# A nanobody against a SocA-like Panacea domain

A tryptophan beside a proline, out on a loop, marks this site on the antitoxin SocA-like Panacea domain-containing protein from the TACK group of archaea. Aromatic and acidic side chains make up much of the remaining surface. All structures and changes in binding described here were computed, not measured.

Target sequence: MKNVMVRRIFKVFIRRRETVEASDRLRVLASFIRFLEESLNYKFNVNREFEKRFLLQKYVFLARLFGLDMGYRFSLYLYGPYSSELADDYYEVAKKRGLALTPLPNTFEREGFINLVKDKDSTWLEIASSIILVKERYPNLSGEEAYNVLRFSKPWLSKELFDEVYYVLEGKRVIG

Starting nanobody: EVQLVESGGGLVQAGGSLRLSCVASGITFKSYYEAWYRQPPGNERDWVATIRFSGTFYADSVKGRFTVSRDNAKNTLYLQMNSLEPEDTATYYCWDPPNGIWGQGTLVTVSS

In silico complex, binder last:
Amino acid sequence: MKNVMVRRIFKVFIRRRETVEASDRLRVLASFIRFLEESLNYKFNVNREFEKRFLLQKYVFLARLFGLDMGYRFSLYLYGPYSSELADDYYEVAKKRGLALTPLPNTFEREGFINLVKDKDSTWLEIASSIILVKERYPNLSGEEAYNVLRFSKPWLSKELFDEVYYVLEGKRVIG
Amino acid sequence: EVQLVESGGGLVQAGGSLRLSCVASGITFKSYYEAWYRQPPGNERDWVATIRFSGTFYADSVKGRFTVSRDNAKNTLYLQMNSLEPEDTATYYCWDPPNGIWGQGTLVTVSS
């Protein structure tokens, strides 16, 4: 009885954990979108507005730095970091009105995230997230080397604008 | 399926003005940052101007003289070129879809 009961409880716990994790990501994303709407006046409208899709990609990417990592894989694209897995999920969130929200993880440092992204425009967020992704992939790049990498695909990016963003990222200790 | 058609080029005297248009079909300009490039005779393509959600950006050589704008209802990108100089002579291109395909361009010739 004792060993059988322990093994039965353990099997149930493992199956429940796996099921919750698979469905939980979509609910966590929906909860994060709600947080963005309440905290940043973000308007979730991925079906009609490219800018809203753009912003969501950057916000989810940056939230990883503050303890909210939903497991999306990002690549550097023309408009900075992009995840097709995230795109699939936010279209599902848009379809499934009334998703039950789940609490965001207690590891998510909300005030740090807000302090980074509050009052930043889409250009700033693209530059910031691109710097972060490049430095994650090539940790030993200097600021000047990172600028040269980004400027190749972004001819509109001045050194002054890059340095403004880079300085903020260094001060927030989100890059080394 | 995606087409970008530049127009509005021509011969103009130094100090003159032209307005270039780039009409897109098969996509919306809202989906991409929009840019103008130019290729002077015998030279590489150079970036000219970009319009983004948060504002406009210009190469130093055209700043103050050129203005990029967009009409999303018409899927059209514009480049207003004022105070033209002979050094502005080039074929002007708008940004093609992400696969790097350029349109045929529109030739601007500025005579002294």
């Amino acid at each position: 009885m004792k060993n059988v009961m322990v093994r039965r409880i353990f099997k149930v716990f493992i199956r429940r954990r796996e099921t919750v994790e698979a469905s939980d990501r979509l609910r966590v994303l929906a909860s994060f979108i709600r947080f963005l709407e309440e905290s940043l006046n973000y308007k979730f409208n991925v079906n009609r507005e490219f800018e809203k899709r753009f912003l969501l990609q950057k916000y989810v990417f940056l939230a990883r730095l503050f303890g909210l990592d939903m497991g999306y894989r990002f690549s550097l694209y023309l408009y900075g970091p992009y995840s097709s897995e995230l795109a699939d999920d936010y279209y599902e969130v848009a379809k499934k009105r009334g998703l039950a929200l789940t609490p965001l993880p207690n590891t998510f440092e909300r005030e740090g995230f807000i302090n980074l992204v509050k009052d930043k425009d889409s250009t700033w967020l693209e530059i910031a997230s691109s710097i972060i992704l490049v430095k994650e992939r090539y940790p030993n790049l200097s600021g000047e080397e990172a600028y040269n990498v980004l400027r190749f695909s972004k001819p509109w990016l001045s050194k002054e604008l890059f340095d403004e963003v880079y300085y903020v990222l260094e001060g927030k200790r989100v890059i080394g | 399926e995606v087409q970008l058609v530049e127009s509005g080029g021509g011969l103009v005297q130094a100090g003159g003005s032209l307005r270039l248009s780039c009409v897109a079909s098969g996509i919306t300009f809202k989906s991409y940052y929009e840019a103008w490039y130019r290729q002077p005779p015998g030279n590489e393509r150079d970036w000219v101007a970009t319009i983004r959600f948060s504002g406009t950006f210009y190469a130093d050589s055209v700043k103050g003289r050129f203005t990029v704008s967009r009409d999303n209802a018409k899927n059209t990108l514009y480049l207003q070129m004022n105070s033209l100089e002979p050094e502005d002579t080039a074929t002007y291109y708008c940004w093609d879809p992400p696969n790097g395909i350029w349109g045929q361009g529109t030739l601007v010739t500025v005579s002294s």

Numbering runs sequentially along each chain, without an antibody scheme. Initially, the binder's CDR1 lay against target Y79, its CDR2 stretched from target F50 to W156, and its framework W47 rested on target P155 and W156. Each step was built on, and compared with, the current lead.

## CDR2 and its neighbours

The first step combined S31→N in CDR1 with F53→Y in CDR2. Binder S31 had grazed target F50, while F53 lay against target F50, E51 and S122. The pair was predicted to weaken binding. N31 brushed target F50 and Y79, and Y53 traded E51 for F54 and Y79. Binder T50 lost target W156, which may have offset the new aromatic contacts.

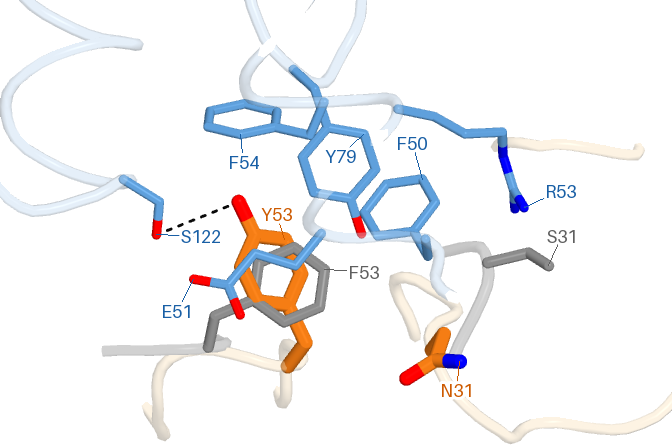
S31→N and F53→Y near target F50, E51, F54 and Y79, with old side chains gray, new ones orange and target residues blue. Each close-up shows one of several predicted models, with close polar atoms joined by dashes; only those that persist from model to model count as bonds in the text.

Next came S54→L and F57→I in CDR2. The serine had touched target D121 and hydrogen-bonded to T123, and the phenylalanine had rested on target W156. Predicted binding weakened sharply, and no reliable pose emerged. Losing a hydroxyl and an aromatic ring together may have been too costly.

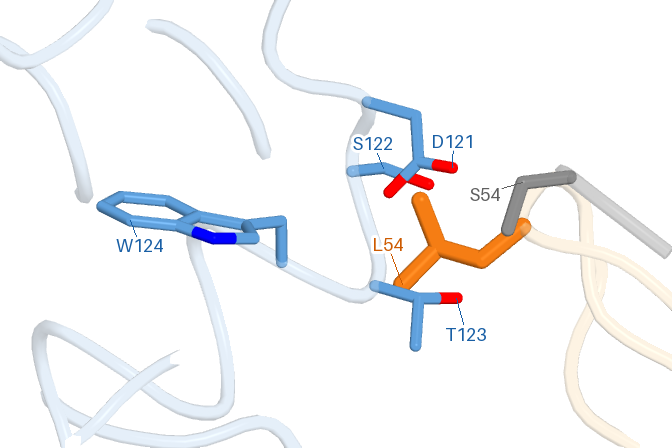
S54→L beside target D121, S122, T123 and W124, with the variant laid onto the earlier pose.

R52→Q and F53→D altered adjacent CDR2 residues. Binder R52 had formed a salt bridge with target E126, hydrogen-bonded to T123 and leaned on W156, while F53 covered target F50, E51 and S122. These edits were predicted to weaken binding greatly. The binder could not be placed with confidence, plausibly because a positive charge was removed and a negative one added near target glutamates.

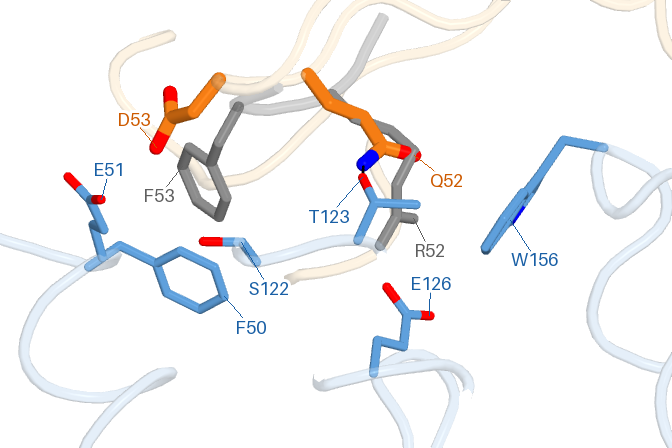
R52→Q and F53→D with target F50, E51, T123, E126 and W156.

Y33→W enlarged the CDR1 ring that touched target Y79, and F53→R replaced the ring against target F50, E51 and S122. Binding was predicted to weaken. In a shifted pose, W33 spread over target F50, F54, Y79 and S122, binder R53 paired with target E51, and binder P98 reached target F50. Binder T50 again left W156, so the larger side chains may have displaced the binder from a better fit.

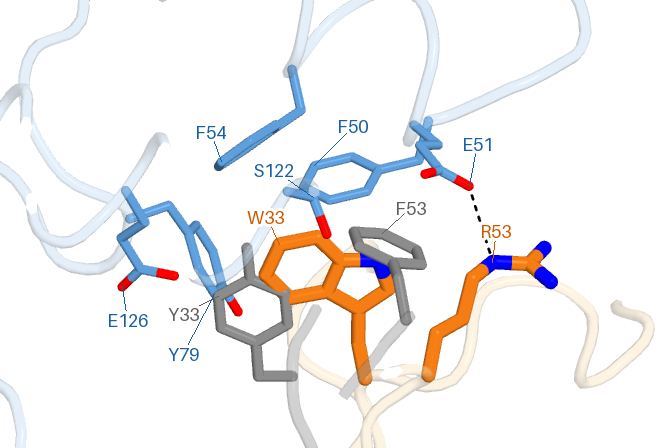
Y33→W and F53→R among target F50, E51, F54, Y79 and S122.

S31→E and F53→P revisited the light touch on target F50 and the ring against F50, E51 and S122. The prediction was for weaker binding. Binder E31 pressed on target E51, close to E49 as well, and P53 only skimmed E51 and S122. Repulsion between like charges was a likely contributor. The starting design remained the current lead.

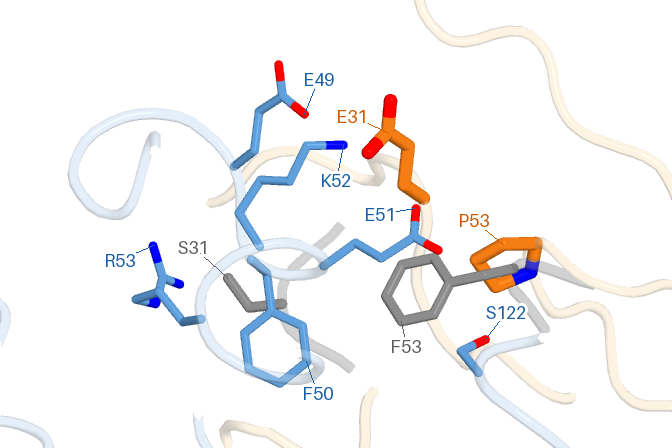
S31→E and F53→P near target E49, F50, E51 and S122.

## The surface around target Y79

Y33→E and E34→R changed CDR1, where the tyrosine had lain on target Y79 and the glutamate had made no lasting target contact. Together they were predicted to strengthen binding greatly, and both entered the current lead. E33 stayed against Y79, and R34 remained off the target. Binder F53 gained target Y79 and P98 gained L78, although R52 lost its hydrogen bond to T123. Removing the bulky ring perhaps let neighbours settle closer, but the contacts did not fully explain so large a gain.

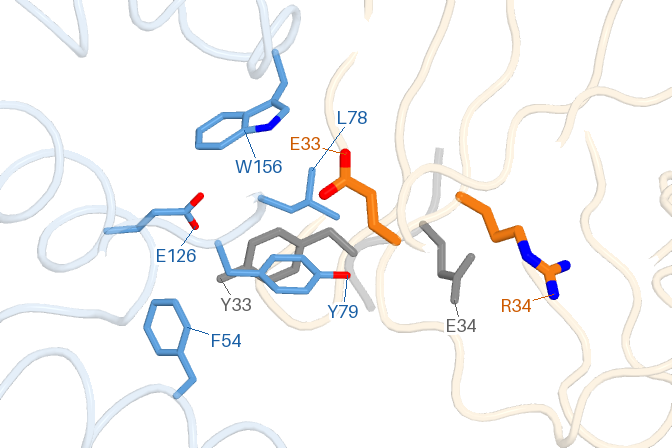
Y33→E and E34→R with target F54, L78, Y79, E126 and W156.

E33→I and F53→M followed. The glutamate had touched target Y79, and the phenylalanine target F50, F54 and Y79. Much weaker binding was predicted. The pose moved, with I33 still on Y79 and M53 against target F50, E51, F54 and S122. Binder R52 and S54 gained hydrogen bonds to target T123 and S122 respectively, but P98 left L78. Position 33 may have suited a polar group better, though the methionine could also have contributed.

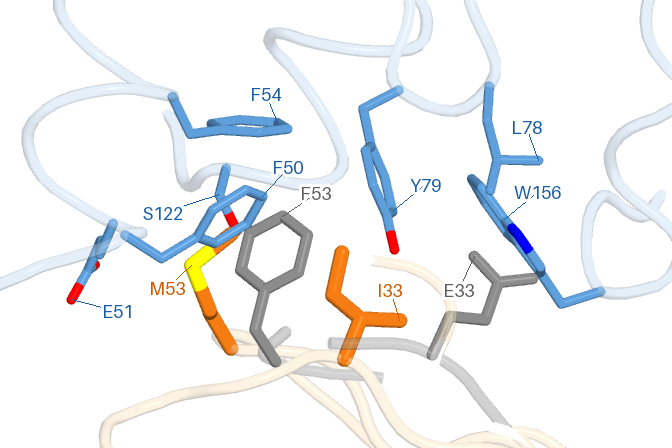
E33→I and F53→M beside target F50, E51, F54, L78 and Y79.

F53→N, made alone, removed the binder's ring from target F50, F54 and Y79. Predicted binding was essentially unchanged, and the current lead was kept. As the pose shifted, N53 hydrogen-bonded to target E51, while binder Y32 gained contacts with target E51 and Y79 and a hydrogen bond to S122. Binder P97 and P98 left L78. The new interactions apparently balanced those lost, so a ring at 53 was not essential here.

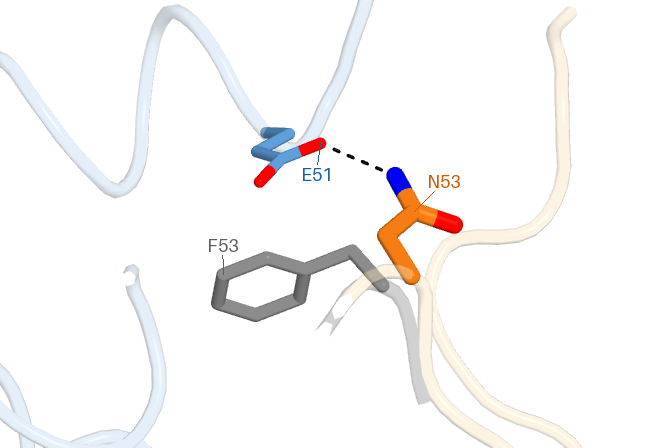
F53→N beside target E51, with the old binder laid onto the new pose.

## Between target D121 and the aromatic patch

G55→R replaced a CDR2 glycine with no steady target contact, and P98→L replaced the CDR3 proline on target L78. This step was predicted to strengthen binding, and both edits were carried forward. In a shifted pose, R55 formed a salt bridge with target D121 and lay along T123. L98 met target F50, and its backbone hydrogen-bonded to Y79, something proline's nitrogen cannot do. Binder R52 regained its bond to T123 as S54 lost its own, and F57 reached target L161. Both charge pairing and hydrophobic contact probably helped, although neither edit was tested alone.

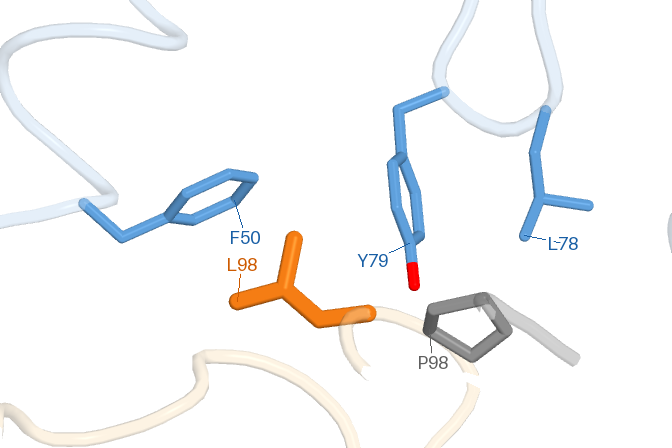
P98→L near target F50, L78 and Y79.

Y32→F removed the hydroxyl from a CDR1 ring lying on target F50 and Y79, while R55→Y replaced the arginine against target D121 and T123. The pair was predicted to weaken binding severely. F32 added target F54, but Y55 touched D121 without a salt bridge. Binder F57 also lost target L161, and L98 lost target F50. The missing charge was a plausible cause, though not an isolated one.

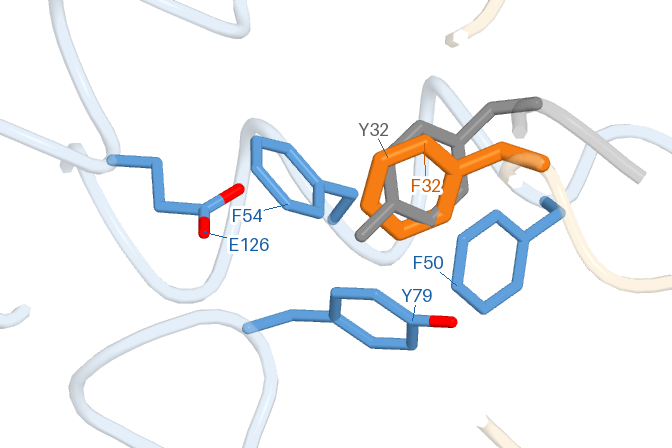
Y32→F with target F50, F54, Y79 and E126.

Y32→I, on its own, replaced that same tyrosine on target F50 and Y79. Stronger binding was predicted, and the variant became the current lead. I32 kept both partners, and binder E33 gained a hydrogen bond to Y79 while the L98 backbone lost its own. The compact, branched side chain may have fitted the target's rings while leaving room for the glutamate.

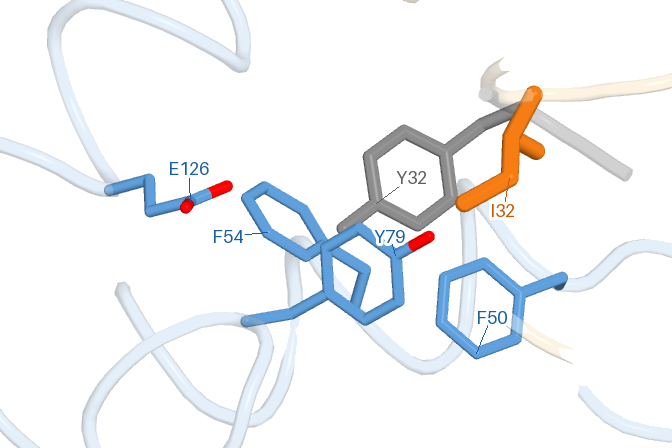
Y32→I with target F50, F54, Y79 and E126.

## Around target E126 and W156

R52→P and F53→H came next. The arginine had engaged target T123, E126 and W156, and the phenylalanine now lay on target E51, F54 and S122. Predicted binding weakened steeply. P52 retained only W156, while H53 touched target F50, F54 and S122 and hydrogen-bonded to E126. Binder I32 lost target Y79, and E33 lost its hydrogen bond there. The histidine's bond seemed a poor substitute for the salt bridge.

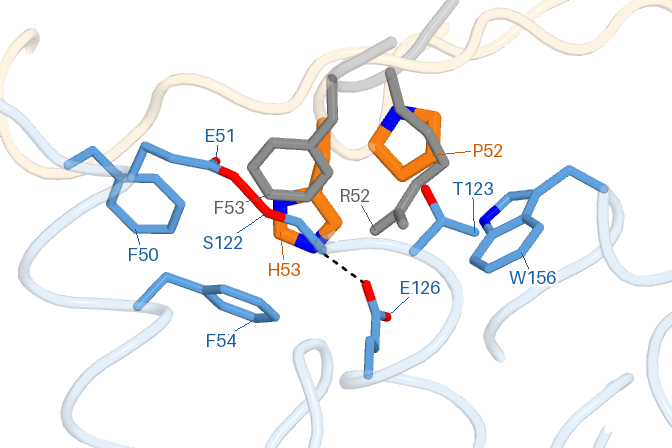
R52→P and F53→H among target F50, F54, S122, E126 and W156.

E33→V and R52→D replaced the binder's hydrogen-bond partner for target Y79 and its link to T123, E126 and W156. They were predicted to weaken binding by a wide margin. The pose shifted, putting V33 on target L78 and Y79, and D52 on Y79. Binder R55 abandoned target D121 for E126, while T50 lost W156 and F57 lost L161. A single arginine apparently could not serve both acidic residues.

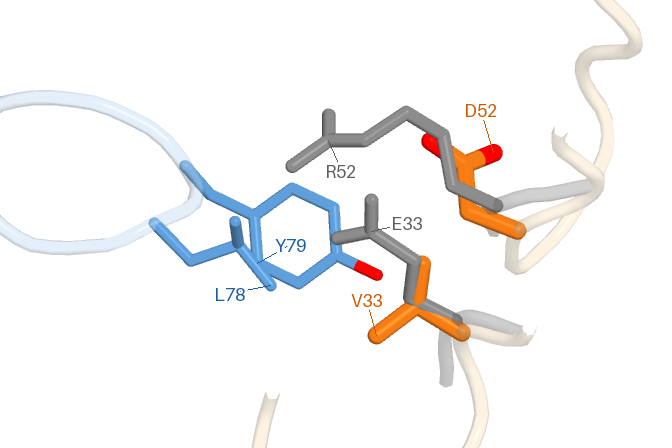
E33→V and R52→D near target L78 and Y79, with the old binder laid onto the new pose.

R55→M and F57→L changed the CDR2 arginine on target D121 and T123 and the ring on target W156 and L161. The prediction was for far weaker binding. M55 kept only T123, and L57 only W156. Binder E33 gained a hydrogen bond to W156, but L98 came away from target F50 and Y79. The lost salt bridge and the smaller hydrophobic surface probably both mattered.

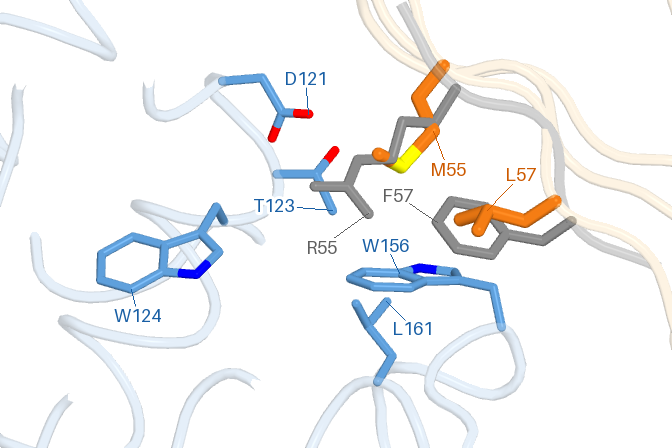
R55→M and F57→L beside target D121, T123, W156 and L161.

R52→N and F57→I replaced the arginine against target T123, E126 and W156, together with the ring on W156 and L161. Binding was predicted to weaken drastically, and no dependable pose was found. The shorter side chains presumably could neither bridge to E126 nor cover the tryptophan as well.

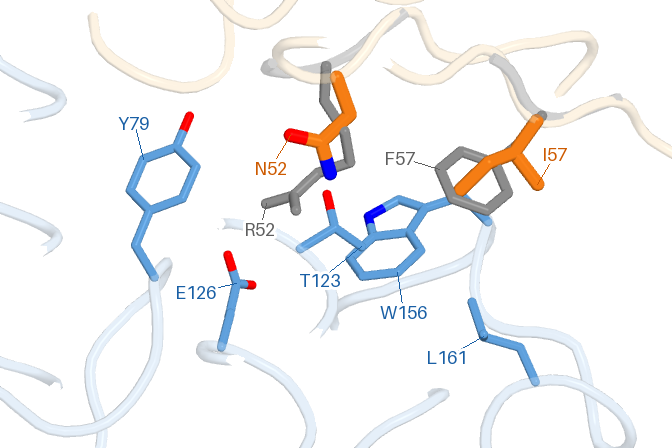
R52→N and F57→I with target T123, E126, W156 and L161, the variant laid onto the earlier pose.

## What the target favors

The best design carried Y32→I, Y33→E, E34→R, G55→R and P98→L. It had a confidently modelled interface and was predicted to bind far more strongly than the start.

Final nanobody: EVQLVESGGGLVQAGGSLRLSCVASGITFKSIERAWYRQPPGNERDWVATIRFSRTFYADSVKGRFTVSRDNAKNTLYLQMNSLEPEDTATYYCWDPLNGIWGQGTLVTVSS

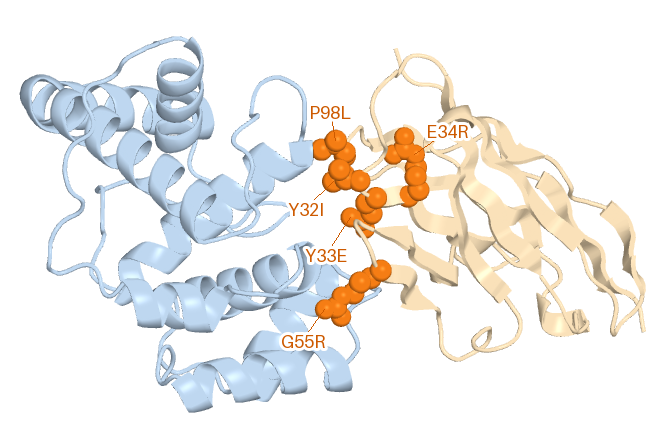
The whole final complex, with the target pale blue, the binder pale orange and side chains that differ from the start as orange spheres.

The predictions favored arginines at binder 52 and 55, paired with target E126 and D121. Around target W156, they favored retaining binder W47, T50 and an aromatic F57 that also reached L161. Against target F50 and Y79, they favored aliphatic side chains at binder 32 and 98, with glutamate at 33 hydrogen-bonding to Y79. Binder R34 arrived with that glutamate and had no clear role of its own. Position 53 accommodated phenylalanine or, in an earlier lead, asparagine.

The predictions argued against replacing either interface arginine, shrinking F57, putting hydrophobic residues at 33, or placing acids near target E49 and E51. Each warning came from paired edits, so the individual contributions remained uncertain.